Editing a minibinder against a pyridoxamine 5'-phosphate oxidase family protein

The surface this binder covers is a patch of strands, flanked by loops and short helices, on a bacterial protein of the pyridoxamine 5'-phosphate oxidase family. It mixes hydrophobic side chains with charged ones and exposed backbone. All structures and binding effects here are computed from modelled interfaces, not measured.

Target sequence: MKLSNYFDKVKGFGTLSTADSKGNVNASAISKPFVVDEGTVAFVMTNNLTHRNLRSNPRAAYFFIEKSEKYDGVRLHLTKIRESRDMAAIEEIRKKRYPIFSTKYSQASKYAVYFNVDKVLPLVAAGVLKRGVTQQ

Starting binder, 92 residues: HLTPEEEKKQKILFKVLMLEEEELKKVIKKALKKVKKGKVSEKVADALIMVIDYLFGVGQLPDPNDPDDESFLSYDEFLEFLAEADKAGILN

Each mutant is built on the baseline, the best design so far, and compared with it. Residues belong to the binder unless marked as the target's.

Judged against the starting design, the Gly59Leu and Ser71Gly mutant's predicted hold is far looser. These loop residues originally just graze target Val44 and Thr46, respectively, and the mutant cannot be placed reliably. Position 59 may need glycine's small size or backbone freedom.

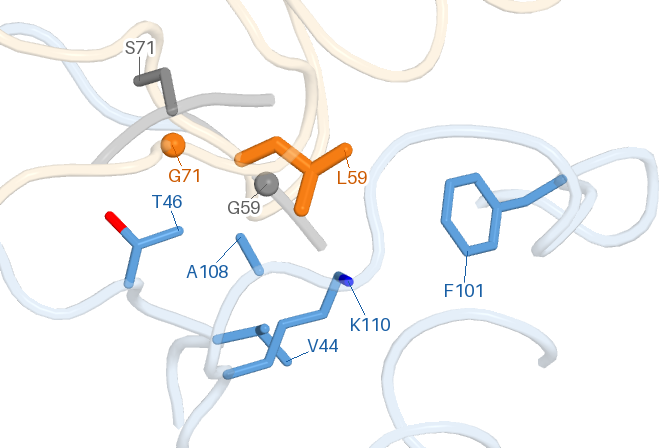
Gly59Leu and Ser71Gly with target Val44 and Thr46, showing old side chains in gray, new ones in orange and target residues in blue. The close-ups each come from a single predicted structure, whose polar contacts are dashed; a bond that most other predictions lack is treated as absent in the text.

With Asp68Trp and Phe72Leu, the binder is predicted to grip much better. Loop residue Asp68 hardly reaches the target, whereas tryptophan lies against target Asn48, Leu49 and Arg52, where a broad ring plausibly suits the leucine and the arginine's long side chain. Position 72 trades target Tyr105 and Ala108 for Gln107. Both edits enter the baseline.

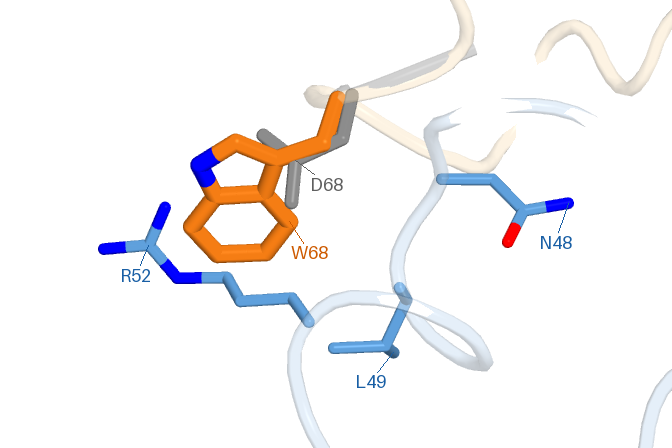
Asp68Trp with target Asn48, Leu49 and Arg52.

Leu55Tyr with Asp69Ser scores as a large loss in predicted affinity. Leu55, in helix 3, makes a backbone hydrogen bond to target Ser31, while tyrosine only brushes Ser31 and Lys11. Loop position 69 stays marginal. Neighboring Tyr54 and Phe56 also lose contacts, suggesting that the larger ring unsettles the helix end.

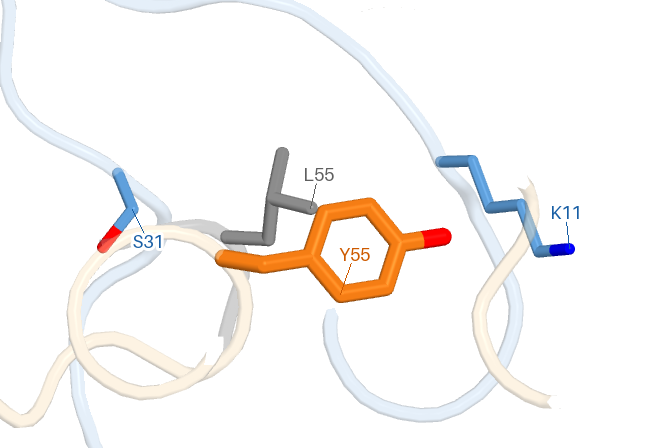
Leu55Tyr with target Lys11 and Ser31.

The modelled hold is far looser with Phe56Asp, Asp66Thr and Trp68Tyr. In the baseline, Phe56 rests on target Arg97 and Tyr98, Asp66 hydrogen-bonds to the backbone of target Leu49, and Trp68 covers that same leucine. No dependable pose emerges, so the cost cannot be divided among the edits.

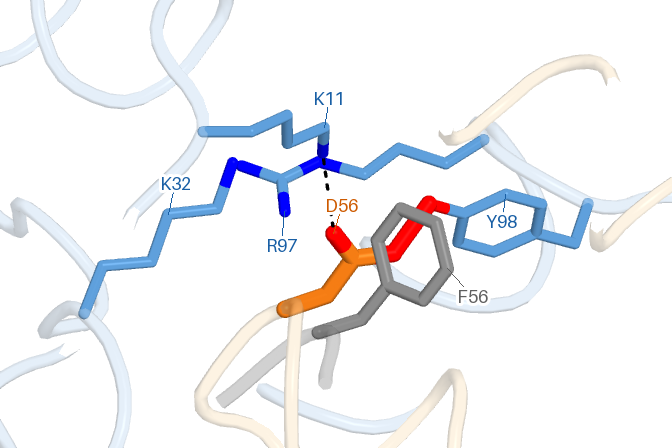
Phe56Asp with target Arg97 and Tyr98.

With Glu20Arg and Ile28Tyr, the predicted grip is much worse. Loop position 20 goes from no stable contact to skimming target Lys67, an unpromising neighbor for another positive charge. Position 28, in helix 2, meets target Phe101 either way. Phe56, Gln60 and Trp68 lose contacts, for reasons these local changes do not reveal.

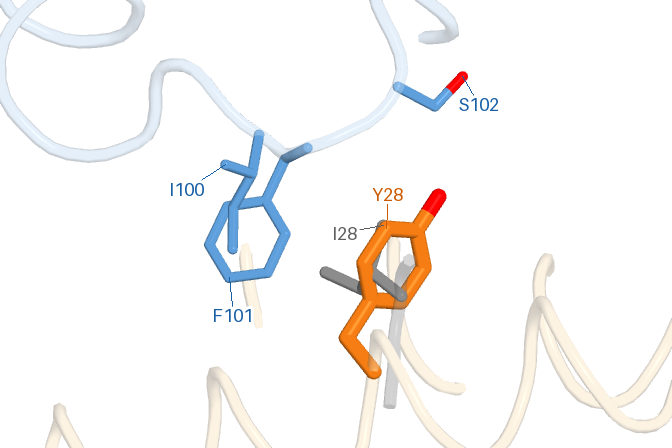
Ile28Tyr with target Phe101.

Glu21Gln, Val58Asp and Asp66Glu bring a large loss in computed affinity, and the binder's placement becomes uncertain. Glu21 has little contact to lose, but Val58 nestles among target Val44, Ile93, Arg94 and Tyr98, where burying a carboxylate is probably costly. Lengthening Asp66 may also spoil its hydrogen bond.

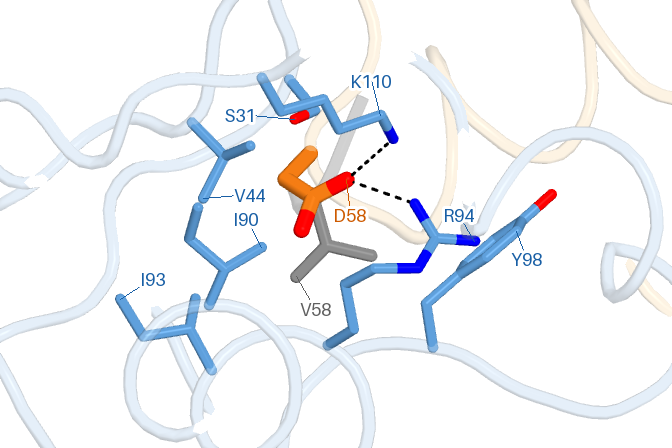
Val58Asp with target Val44, Ile93, Arg94 and Tyr98.

Against the baseline, the Ile49Met, Ile52Tyr and Gln60Glu mutant has a firmer predicted hold. The pose shifts: in helix 3, position 49 moves from target Tyr105 to Phe101, and position 52 eases away from target Tyr98. Like glutamine, Glu60 lies on target Ile30 and Met45 and hydrogen-bonds to Asn48 and the Thr46 backbone, though the bond to Ala29 goes. Asp53 loses salt bridges, while Leu17 and Met18 reach target Phe13. The gain may come from this reseating, and all three edits are carried forward.

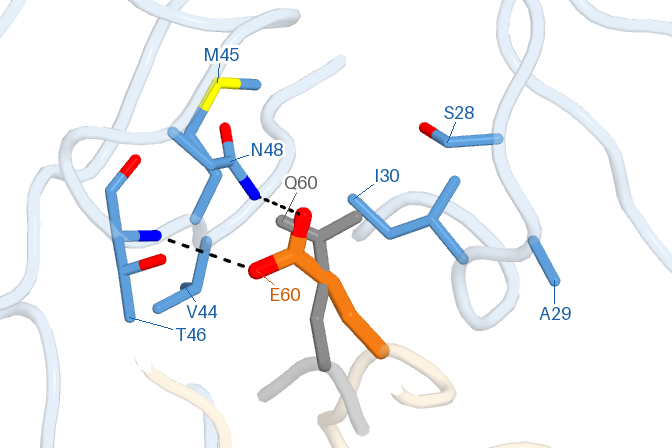
Gln60Glu with target Ile30, Met45, Thr46 and Asn48.

With Glu20Asp, Ile28Val and Glu42Leu, the binder is expected to grip worse. Position 20 still skims target Lys67, and position 28 still meets target Phe101. The clearest change is in helix 3, where leucine cannot replace Glu42's salt bridge to target Lys104.

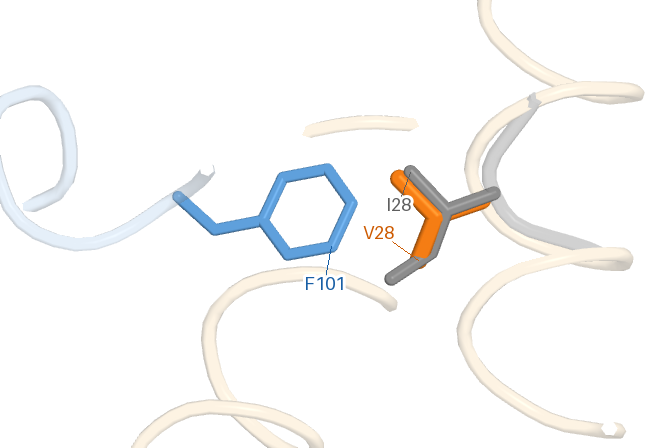
Ile28Val with target Phe101.

Glu60Gln with Asp76Ala gives a large drop in predicted affinity. Glutamine keeps target Ile30 and Asn48 and adds a hydrogen bond to Ser28, but loses Met45 and the Thr46 backbone. A carboxylate may suit that backbone better in this pose. Position 76, in helix 4, has no lasting target contact, though an indirect effect is possible.

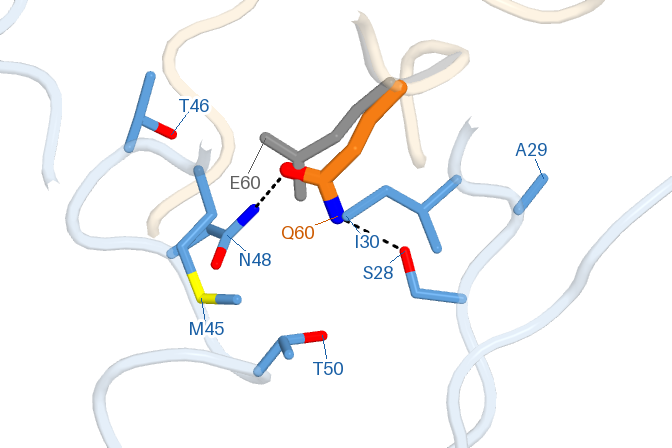
Glu60Gln with target Ser28, Ile30, Met45, Thr46 and Asn48.

The computed hold is looser with Met18Asp and Met49Asn. In helix 1, position 18 gives up packing on target Phe13 and Lys67 for a salt bridge to that lysine. Asn49 keeps target Phe101 and adds Tyr105. The pose shifts, and Leu17 and Leu19 lose their backbone bonds to target Lys67, so the new charge pair apparently fails to compensate.

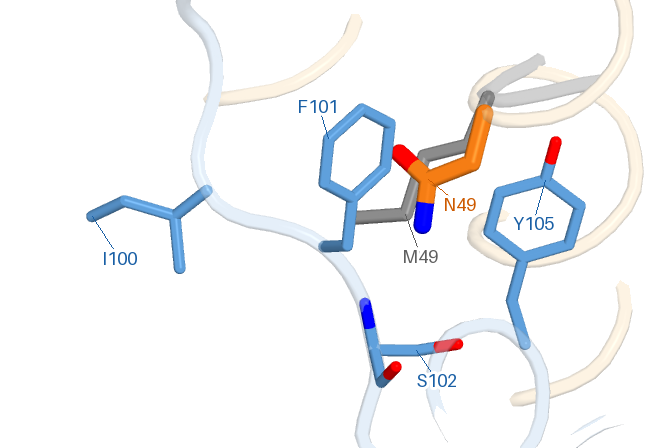
Met49Asn with target Phe101 and Tyr105, the old binder laid onto the new pose.

With Gly59Phe, Glu60Gln and Trp68Asp, the modelled grip is much worse, and no trustworthy pose is found. The baseline's Gly59 bonds backbone to backbone with target Ser31, a close approach that a ring could obstruct. The other edits alter Glu60's hydrogen-bonding group and remove the ring covering target Leu49.

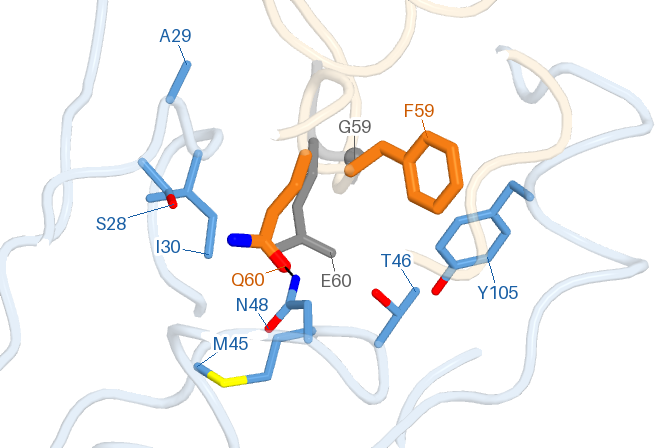
Glu60Gln and Gly59Phe with target Ala29, Ile30, Thr46 and Asn48.

Tyr54Ile with Leu61Met scores as a large predicted loss in affinity. Tyr54 packs against target Phe13, Ala29 and Ile30 and hydrogen-bonds to the Gly14 backbone. Isoleucine, shorter and lacking a hydroxyl, only grazes target Ile30 and Ser31. Met61 preserves leucine's packing and backbone bond with target Ala29, making position 54 the likelier cause.

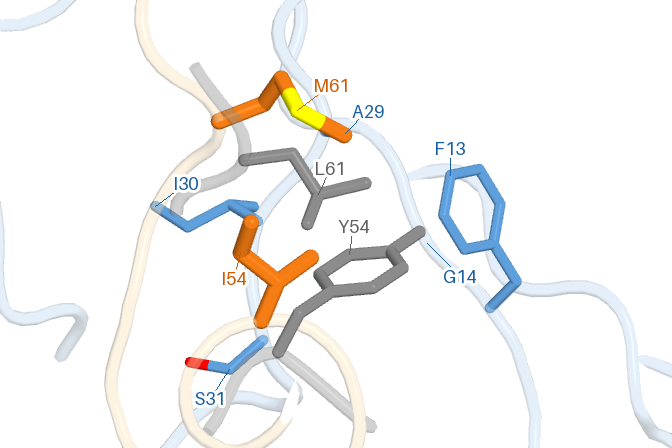
Tyr54Ile and Leu61Met with target Phe13, Gly14, Ala29 and Ile30.

Relative to the baseline, Leu61Phe with Ser71Ile has a far looser predicted hold. Leu61 sits directly on target Ala29, while Ser71 has no regular partner. The mutant yields no credible pose, perhaps because a rigid ring crowds the backbone pairing at position 61.

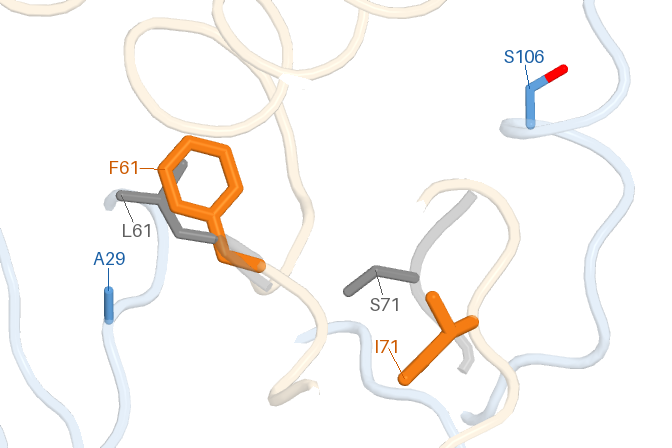
Leu61Phe and Ser71Ile with target Ala29 and Ser106.

With Glu60Val and Leu72Phe, the binder is predicted to grip much worse. Of glutamate's partners, valine retains only target Ile30, and it has no polar tip for hydrogen bonding. Position 72 leaves target Lys104 and scarcely reaches Ala108. Gly57 and Leu61 lose backbone bonds too, suggesting that their whole loop loosens.

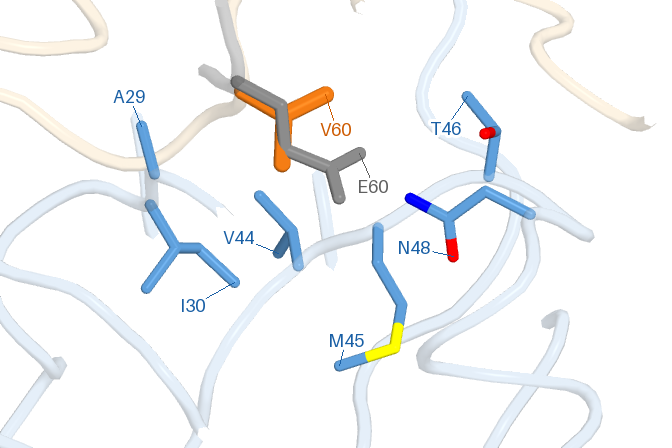
Glu60Val with target Ile30, Met45, Thr46 and Asn48.

Lys25Trp with Leu32Lys brings a gain in predicted affinity. Neither helix 2 position has a consistent target contact in the baseline. Tryptophan now rests on target Pro99, a common pairing of rings, while Lys32 stays clear. Met49, Asp53 and Val58 also gain contacts with target Tyr98, which may contribute. Both edits join the baseline.

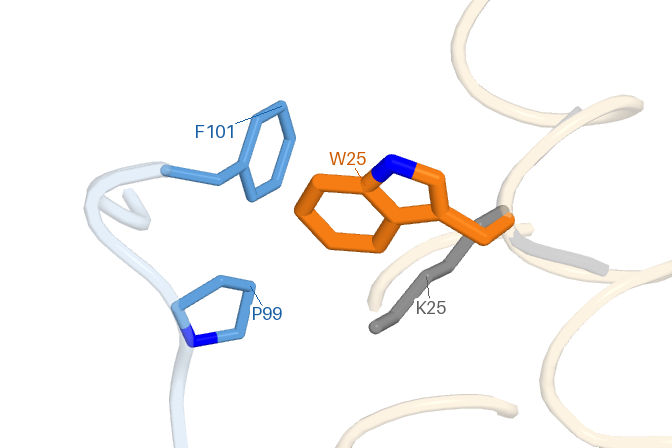
Lys25Trp with target Pro99 and Phe101.

The modelled hold is far looser with Tyr52Gln and Glu60Ile. Gln52 keeps tyrosine's packing on target Tyr98 and adds a hydrogen bond. Ile60, like valine, keeps only target Ile30, again suggesting that hydrophobic contact cannot replace the polar bonds here.

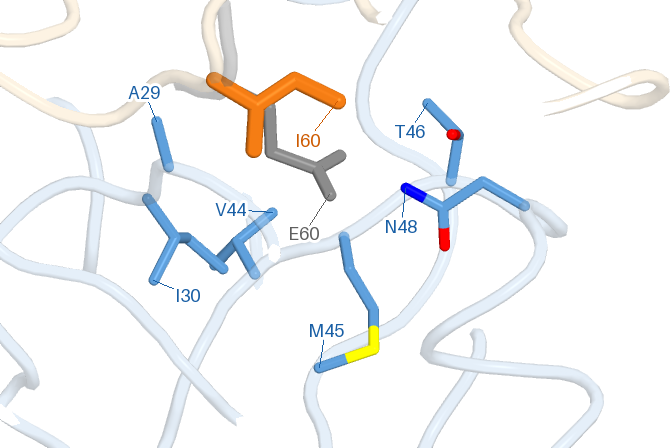
Glu60Ile with target Ile30, Met45, Thr46 and Asn48.

The best design carries Lys25Trp, Leu32Lys, Ile49Met, Ile52Tyr, Gln60Glu, Asp68Trp and Phe72Leu. It is predicted to bind far better than the start, with a confidently modelled interface.

Final binder: HLTPEEEKKQKILFKVLMLEEEELWKVIKKAKKKVKKGKVSEKVADALMMVYDYLFGVGELPDPNDPWDESLLSYDEFLEFLAEADKAGILN

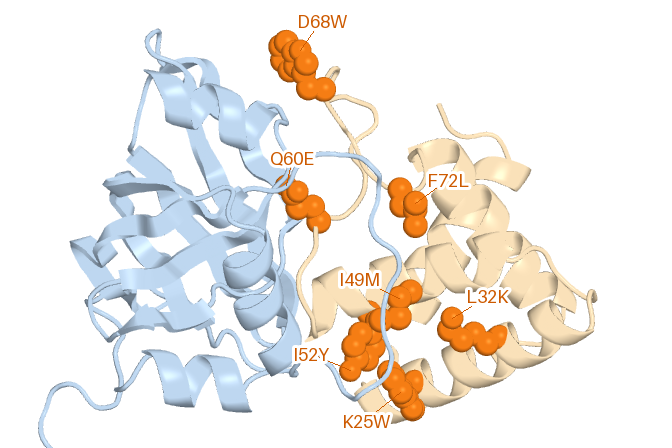
The final complex, with the target in pale blue, the binder in pale orange and side chains that differ from the start as orange spheres.

Because the edits come in groups, each position's preference is an inference. The predictions favor an interface centered on binder positions 54 to 61: tyrosine at 54 reaching target Phe13 and Gly14, a small hydrophobic residue at 58 beside target Val44 and Tyr98, glycine at 59 against target Ser31, glutamate at 60 bonding to target Thr46 and Asn48, and leucine at 61 on target Ala29.

Around this center, they favor tryptophan at 68 over target Leu49 and Arg52, tryptophan at 25 on target Pro99, hydrophobic residues at 17 and 18 against target Phe13, and an acid at 42 facing target Lys104. They disfavor extra bulk at 55, 59 and 61, aspartate in place of the hydrophobic residues at 18, 56 and 58, and branched hydrophobic side chains at 60.